User: The target is an HD-GYP domain-containing protein from Armatimonadota.

Target sequence: MEDAIRALQLALELHDPGEREHAERVAVYAVATGEKLGMSDEDLIHLRRAGQLHDVGKIAVDRVILRKMGTLTEQDFEDLKKHADAAVDVLSAFPWLSPSVPMIRSHHERWDGMGYPRGLEGDEIPLGGRILAVAEAFDVMVSGSAWRRPLDPEDACMEIRDCSGTQFDPNVVAAFLSVQPLIQPLGQA

Starting minibinder: LNVSPEDERRIKEAAAKALGVKSIDDLVLEPTELNENSLRSPGVQHFRVRAKKTGAALAIIARNAKGRYAVRALEENREELEKLRR

The predicted pose of the binder on its target:
Amino acid sequence: MEDAIRALQLALELHDPGEREHAERVAVYAVATGEKLGMSDEDLIHLRRAGQLHDVGKIAVDRVILRKMGTLTEQDFEDLKKHADAAVDVLSAFPWLSPSVPMIRSHHERWDGMGYPRGLEGDEIPLGGRILAVAEAFDVMVSGSAWRRPLDPEDACMEIRDCSGTQFDPNVVAAFLSVQPLIQPLGQA
Amino acid sequence: LNVSPEDERRIKEAAAKALGVKSIDDLVLEPTELNENSLRSPGVQHFRVRAKKTGAALAIIARNAKGRYAVRALEENREELEKLRR
């Protein structure tokens, strides 16, 4: 089981460098949030795996789109949205990942119903998907990229708090904000 | 701000309606860090709504390509928002 996760993460890392470290940090943030929300030990295992593999569908996305530094076109957005459903296809080869798949598929859904791929709203979104949405947004903001400078954790948390009730589940945001100060990324000091 | 002047006016009108603010002239839009260039929410634009005179952050407004809005008032500057609700 762990060998398959490592193999999938390595494949994604070769396709899009930095994705393995991103996935591991997201898994750490997600599990801490899920613990605060009272998820069972079994569901936390599924959530950890979902965090570790949440972007595996990016293998199906053209690298030109992933590396674009300017404004994405509408077609670029449609192509990017395909990674959520492509993840379902890749993960179908591993039946023991079945409980993680709904979390991965839904991690781009928005609390307000304006997300993708299904446009789920509120409690229709699996809890793990709602947790991953917050954890991923935080990691993207604090890690930065070639076209986005990193935010201090406090500023990233402010953005997340401001988007509570629109992009993010308010209960998940509250749980994340309560645990985030206790999480130290390894190798960052 | 990467929207037309007409779209900016529409976004301010939606924000003013949801927040109970009488005049859109009291509002300024600022893109958030989670705006449309975010790969996380493609096709959804996010703006922080600020009071024009003070710069106080009043709300977040999001809009999708189909013209649907989601608006949430921020607790941080509730007193400033109340002043604009006349």

Every structure and binding outcome here is a computed prediction, not a measurement.

What does Arg48→Asn/Arg68→Ile do to the binder?

Expert: Arg48 forms salt bridges with target Glu159 and Asp162, while Arg68 engages target Glu121, Met114 and the Asp112 backbone. The variant ranks far worse than the start, which remains the running best. No reliable pose emerges, plausibly because two positive charges facing acidic patches disappear together.

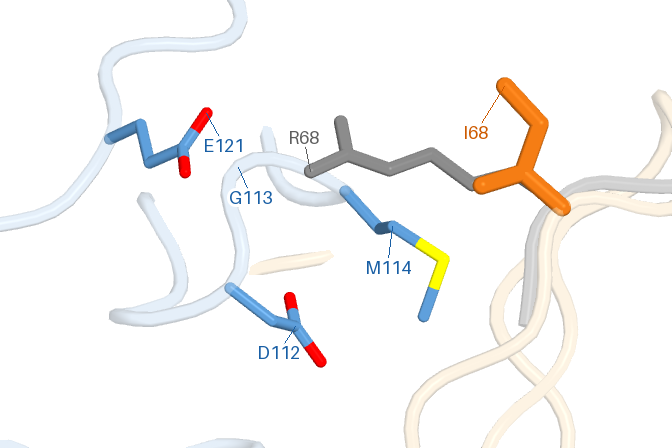
Arg68→Ile is overlaid on the earlier pose, with the old side chain gray, the new orange, and target Asp112, Met114 and Glu121 blue. Dashes in these pictures mark polar contacts in a single prediction; the text counts only contacts that most of the models share.

User: What about Asn64→Tyr?

Expert: Asn64 rests against target Met114. Predicted binding is far weaker, so Asn64 stays. The model cannot place this variant confidently; the ring may be too bulky here.

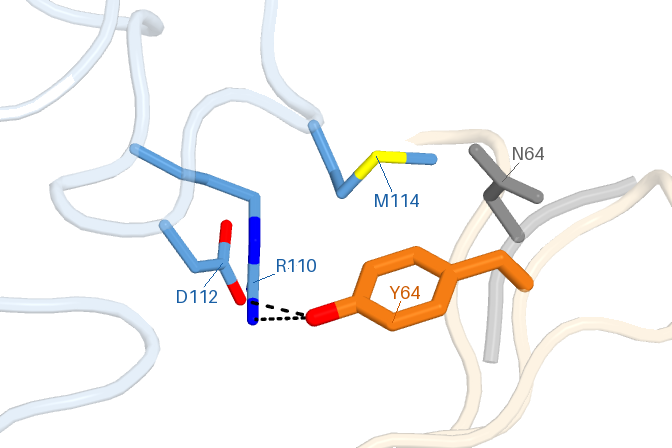
Asn64→Tyr is shown with target Arg110, Asp112 and Met114.

User: And Ser41→Thr/Pro42→Tyr, in the second helix?

Expert: Ser41 hydrogen-bonds to target Arg110, and Pro42 touches target Phe77, Leu80, Lys81 and Tyr116. This step ranks better and becomes the running best. The pose shifts: Thr41 meets target His108 and makes a backbone hydrogen bond with Tyr116, while Tyr42 lies against target His108, Arg110, Gly115 and Tyr116. Binder Arg40 trades its salt bridge with target Glu136 for a bond to the Lys68 backbone. The broad ring may suit this surface, though neither mutation is isolated.

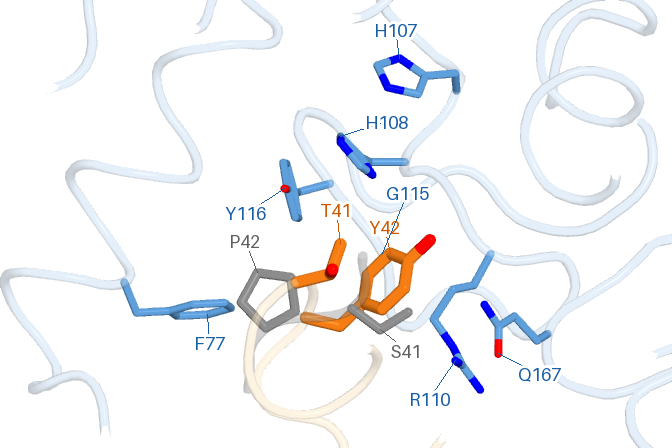
Ser41→Thr/Pro42→Tyr appears with target His108, Arg110 and Tyr116.

User: How does Ser38→Gln/Arg63→Phe fare?

Expert: Ser38 grazes target Arg110, and Arg63 grazes target Met114. The pair ranks worse and is dropped. Gln38 hydrogen-bonds to target Arg110 and Gln167, while Phe63 remains peripheral. Binder Thr41 and Val44 lose links to target Tyr116 and Met114, which may outweigh the gains.

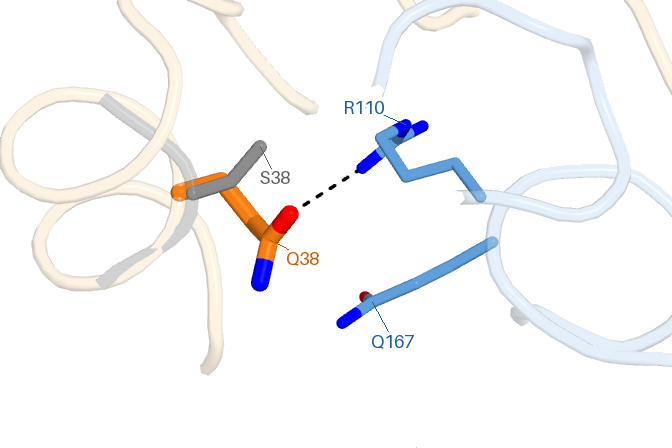
Ser38→Gln is shown with target Arg110 and Gln167.

User: What happens with Thr41→Tyr/His46→Met/Arg68→Tyr?

Expert: Thr41 contacts target His108 and Tyr116, His46 touches target Cys163, and Arg68 holds target Asp112, Met114 and Glu121. By the model, this variant is far less likely to bind, and it is discarded. It has no dependable pose. Losing Arg68 is again a suspect, but again other mutations accompany it.

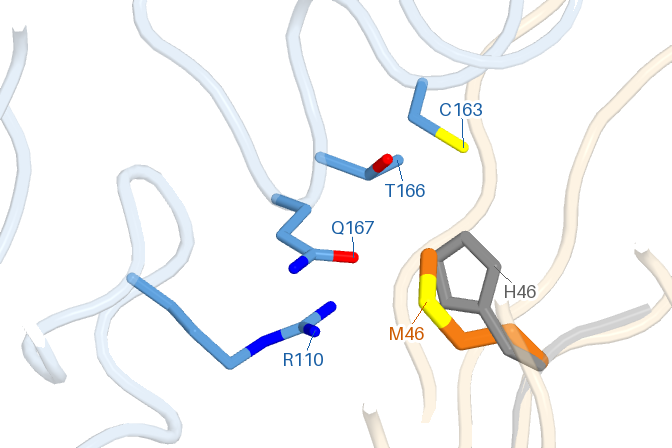
His46→Met is overlaid on the earlier pose near target Cys163, Thr166 and Gln167.

User: And Gly43→Val?

Expert: This loop glycine only brushes target Phe77. Predicted binding weakens, so glycine stays. Valine reaches target Phe77 and Tyr116, but the pose shifts and binder Tyr42 loses target His108, Arg110 and Gly115. Glycine's flexibility may let the neighboring ring settle.

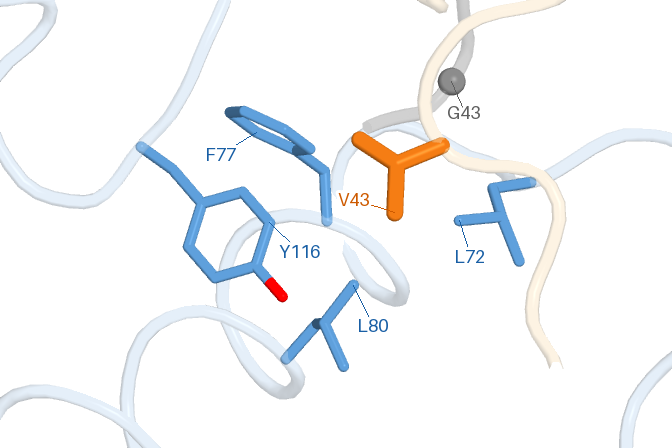
Gly43→Val appears with target Phe77, Leu80 and Tyr116.

User: What about Ala70→Ser, on the fourth strand?

Expert: Ala70 sits against target Asp112. Serine ranks better and joins the running best. It keeps that contact and adds a hydrogen bond to Asp112, the likely source of the gain: a small hydroxyl supplies a polar partner with little extra bulk.

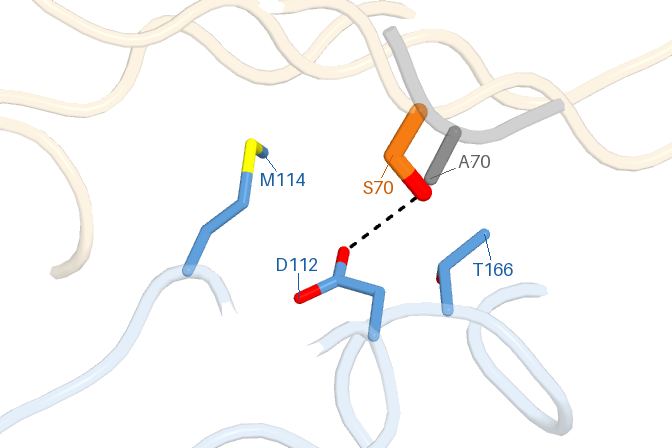
Ala70→Ser is shown with target Asp112, Met114 and Thr166.

User: How about Ser38→Asn/Val44→Ile/His46→Gln?

Expert: Ser38 skims target Arg110, Val44 touches target Met114, and His46 meets target Cys163. Predicted binding is stronger, and all three carry forward. Asn38 hydrogen-bonds to target Gln167, Gln46 bonds to target Arg110 and Gln167, and Ile44 spans target Arg110 and Met114. Binder Tyr42 also gains a bond to the target His108 backbone. Both amide pairing and fuller packing may contribute.

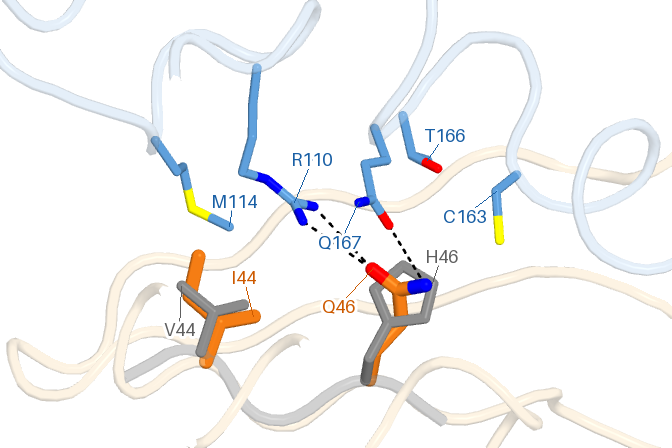
Val44→Ile/His46→Gln appears with target Arg110, Met114 and Gln167.

User: What does Leu39→Trp/Arg72→Leu do?

Expert: Leu39 hardly reaches target Phe77, and Arg72 lies against target Thr166. The result ranks far worse, leaving the running best unchanged. Trp39 bonds to the target Gly70 backbone and touches Thr71, while Leu72 contacts target Gly165 and Thr166. These contacts do not explain the drop.

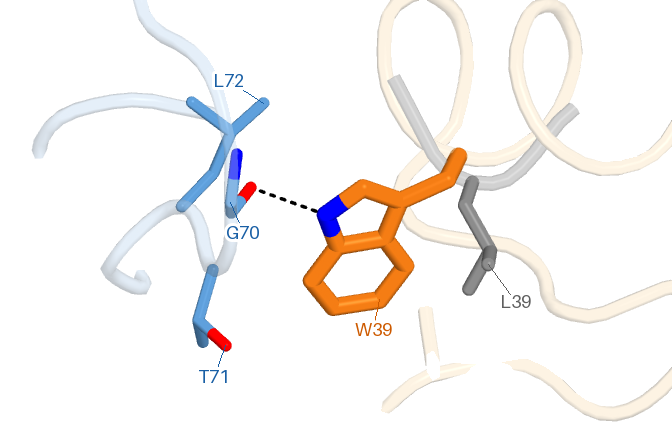
Leu39→Trp is shown with target Gly70, Thr71 and Leu72.

User: And Arg40→Gln/Asn64→Leu?

Expert: Arg40 bonds to the target Lys68 backbone and leans on Trp147; Asn64 touches target Met114. Predicted binding is far weaker, and neither mutation is kept. No convincing pose forms. With both tyrosine and leucine faring badly, position 64 may prefer a small polar residue, although losing Arg40 could also matter.

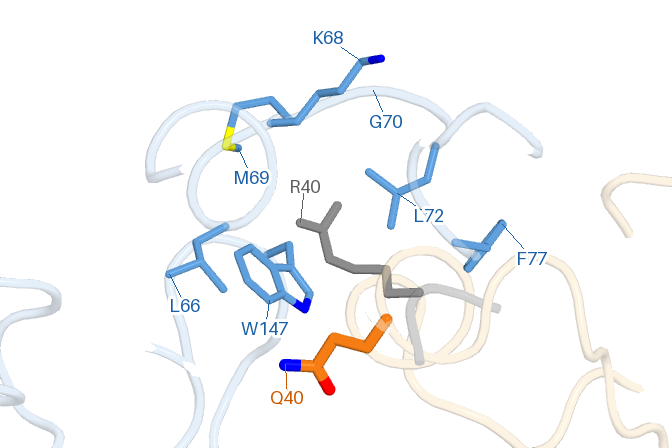
Arg40→Gln is overlaid on the earlier pose near target Lys68 and Trp147.

User: What about Glu36→Leu/Ala62→Trp?

Expert: Glu36 contacts target Trp147, and Ala62, on the third strand, grazes target Arg110 and Met114. This step ranks far worse and is set aside. Leu36 retains the contact and Trp62 reaches target Thr166, but binder Gln46 loses its bonds to target Arg110 and Gln167. The large ring may disrupt that polar network.

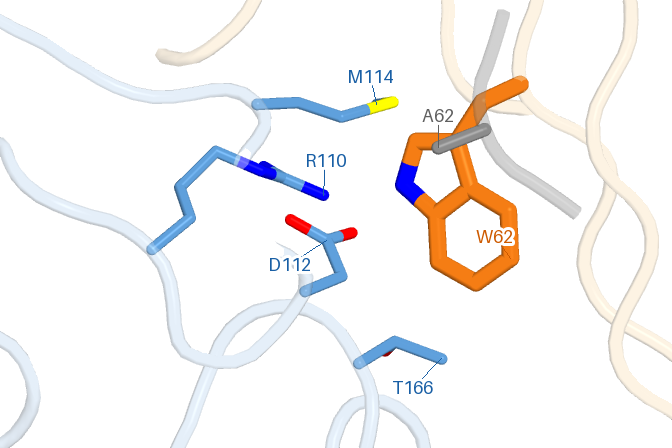
Ala62→Trp appears with target Arg110, Met114 and Thr166.

User: How does Glu36→Met/Arg40→Gln/Ser70→Lys fare?

Expert: Glu36 and Arg40 both touch target Trp147, Arg40 bonds to target Lys68, and Ser70 bonds to target Asp112. The model finds binding less likely, so all three revert. Met36 has no stable contact, Gln40 only brushes target Met69 and Leu72, and Lys70 touches target Asp112 and Met114 without the hydrogen bond. Several losses probably add up.

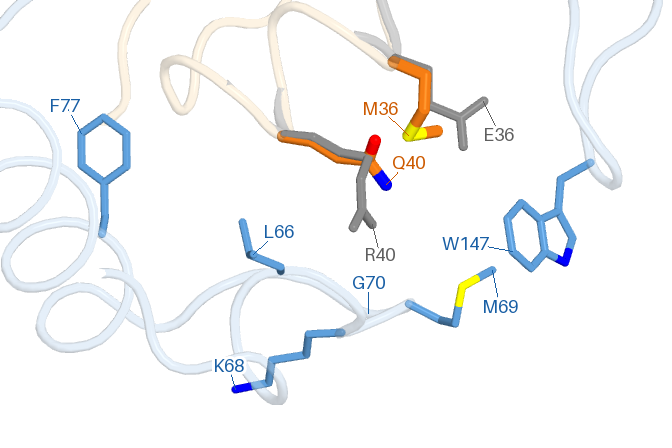
Glu36→Met/Arg40→Gln is shown with target Lys68, Met69 and Trp147.

User: And Leu34→Tyr/Ile44→Met?

Expert: Leu34 nestles among target Ala137, Met141 and Phe168; Ile44 spans target Arg110 and Met114. The pair ranks far worse and is dropped. Met44 keeps the same partners, while Tyr34 exchanges target Phe168 for Val140 and Gln167. Binder Gln46 and Arg68 lose bonds to target Gln167 and Asp112. Tyrosine may fit this hydrophobic patch poorly, though its effect is not isolated.

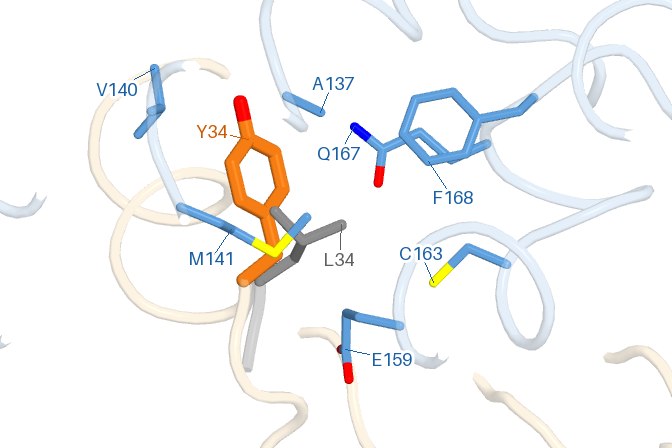
Leu34→Tyr appears with target Ala137, Val140, Met141 and Phe168.

User: What happens with Asn38→Ser/Leu74→His?

Expert: Asn38 hydrogen-bonds to target Gln167, and Leu74 rests on target Asp162. Predicted binding is weaker, so the running best stands. His74 keeps its contact, but Ser38 merely skims target Arg110. Losing the amide's bond is a plausible cause.

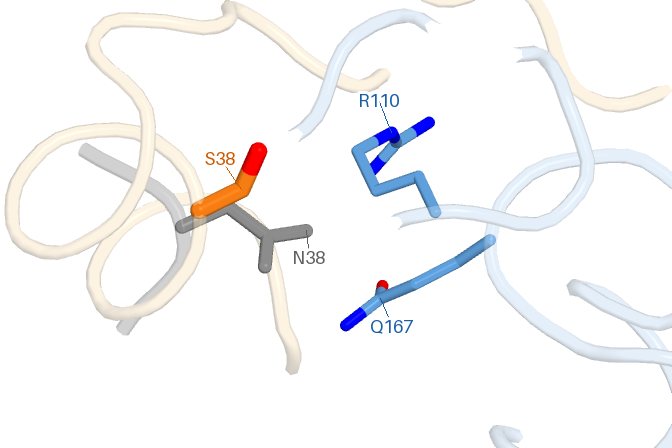
Asn38→Ser is shown with target Arg110 and Gln167.

User: What about Glu33→Leu/Tyr42→Asp?

Expert: Glu33, in a loop, forms a salt bridge with target Arg148 but sits near the like-charged Glu159. Tyr42 covers target His108, Arg110, Gly115 and Tyr116. The variant ranks worse and is not kept. Leu33 preserves backbone bonds to target Arg148 and Glu159, and binder Thr32 and Leu34 gain bonds to that glutamate. Asp42 contacts only target His108 and Tyr116, so lost ring packing may be the cost.

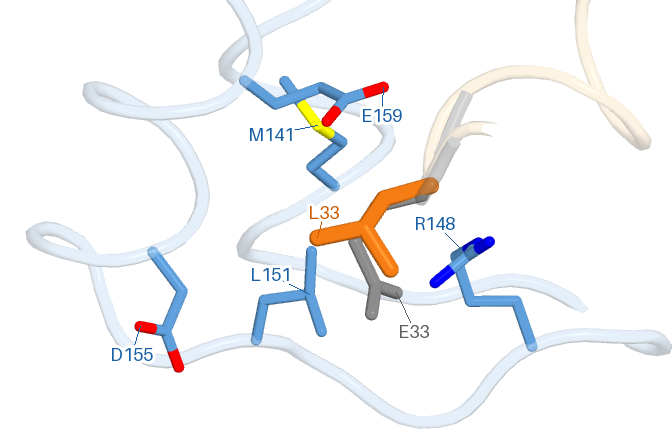
Glu33→Leu appears with target Arg148, Leu151 and Glu159.

User: And Thr41→Leu/Tyr42→Glu?

Expert: Thr41 touches target Tyr116, part of the patch Tyr42 covers. Binding is less likely by the model, and both revert. Leu41 reaches target Leu80 and His108, and Glu42 forms a salt bridge with target Arg110. This again suggests that an acid cannot replace the ring, though both steps include another mutation.

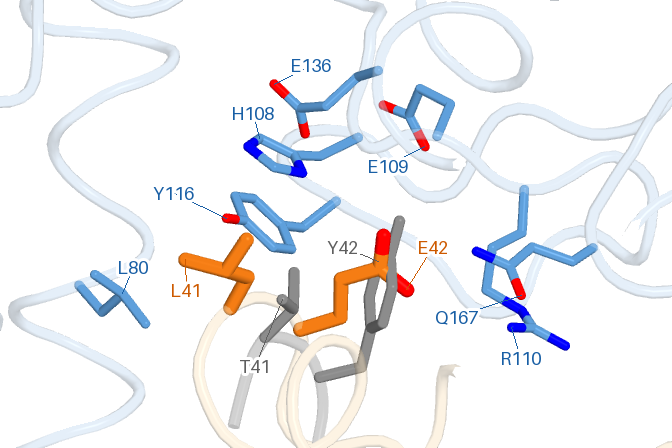
Thr41→Leu/Tyr42→Glu is shown with target Leu80, His108, Arg110 and Tyr116.

User: How about Thr32→Ser/Glu33→Leu?

Expert: Thr32 scarcely contacts target Glu159, while Glu33 lies near that acid and pairs with target Arg148. This step ranks better and becomes the running best. Ser32 and the binder's Leu34 backbone hydrogen-bond to target Glu159, and Leu33 lies against target Leu151, Asp155 and Glu159. Relieving repulsion may outweigh losing the salt bridge and binder Gln46's hydrogen bonds. The result also points to Tyr42→Asp as the liability in the earlier pairing.

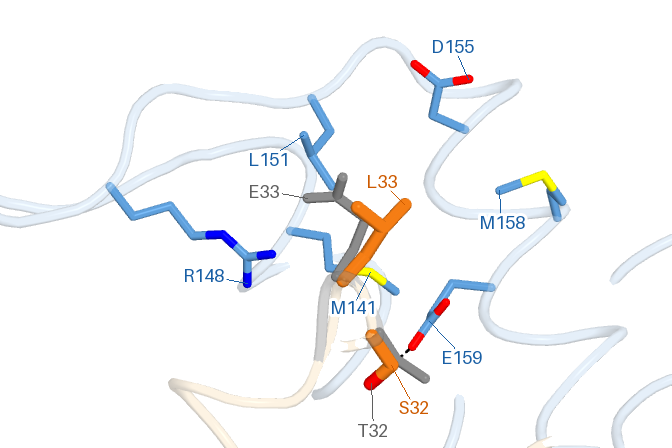
Thr32→Ser/Glu33→Leu appears with target Arg148, Leu151, Asp155 and Glu159.

User: What does Ala62→Asp do?

Expert: Ala62 lightly contacts target Arg110 and Met114. Predicted binding weakens, so alanine stays. Asp62 forms a salt bridge with target Arg110 but approaches the like-charged Asp112, and binder Ser32 and Leu34 lose their bonds to target Glu159. Taken with the tryptophan variant, this suggests the position suits something small and neutral.

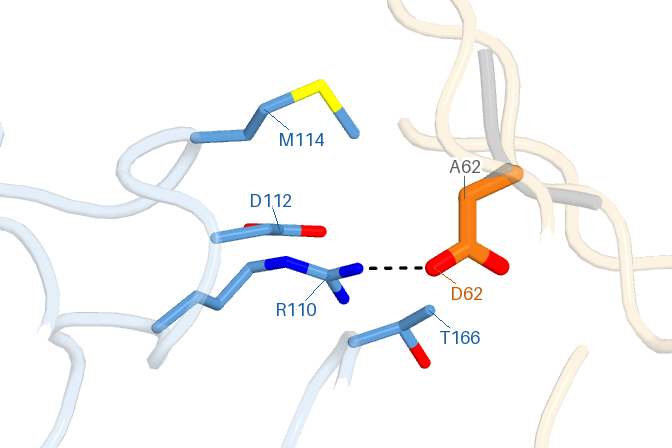
Ala62→Asp is shown with target Arg110, Asp112 and Met114.

User: Which design ranks best overall?

Expert: The one carrying Thr32→Ser/Glu33→Leu/Ser38→Asn/Ser41→Thr/Pro42→Tyr/Val44→Ile/His46→Gln/Ala70→Ser. It ranks far better than the start, with a confidently predicted interface.

Final sequence: LNVSPEDERRIKEAAAKALGVKSIDDLVLEPSLLNENNLRTYGIQQFRVRAKKTGAALAIIARNAKGRYSVRALEENREELEKLRR

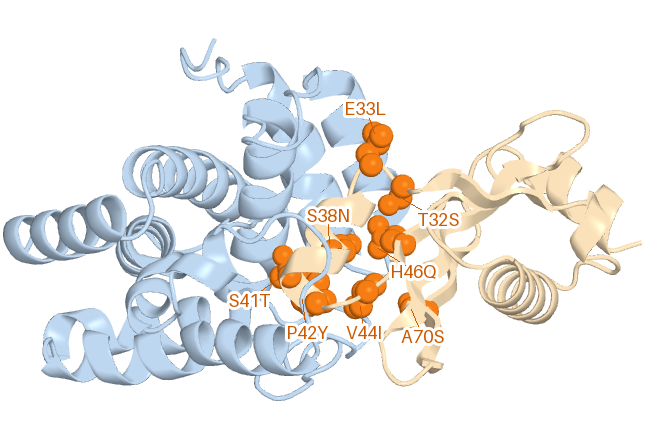
The final complex shows the target in pale blue and the binder in pale orange, with side chains that differ from the start as orange spheres.

User: What does this target want from a binder?

Expert: Around target Glu159, the predictions favor uncharged binder residues at 32 and 33, serine and leucine, with Arg48 supplying salt bridges to target Glu159 and Asp162. Binder Leu34 fills the hydrophobic patch at target Met141 and Phe168.

Near target His108 and Tyr116, they favor the binder's Thr41 and aromatic Tyr42, followed by flexible Gly43, with Arg40 reaching target Lys68 and Trp147. Short polar side chains provide hydrogen bonds: Asn38 to target Gln167, and Ser70, the only gain isolated by a single mutation, to target Asp112. Binder Ile44, Asn64 and Arg68 surround target Met114. Gln46's role in the binder is less certain, since its hydrogen bonds do not persist.

The predictions disfavor valine at binder position 43, tyrosine at 64 and aspartate at 62. Combined mutations also argue, less directly, against acids at 42, large rings at 34 or 62, and removing the interface arginines. Above all, they favor adding contacts that leave the main packing in place, since a new hydrogen bond or salt bridge alone does not ensure a better rank.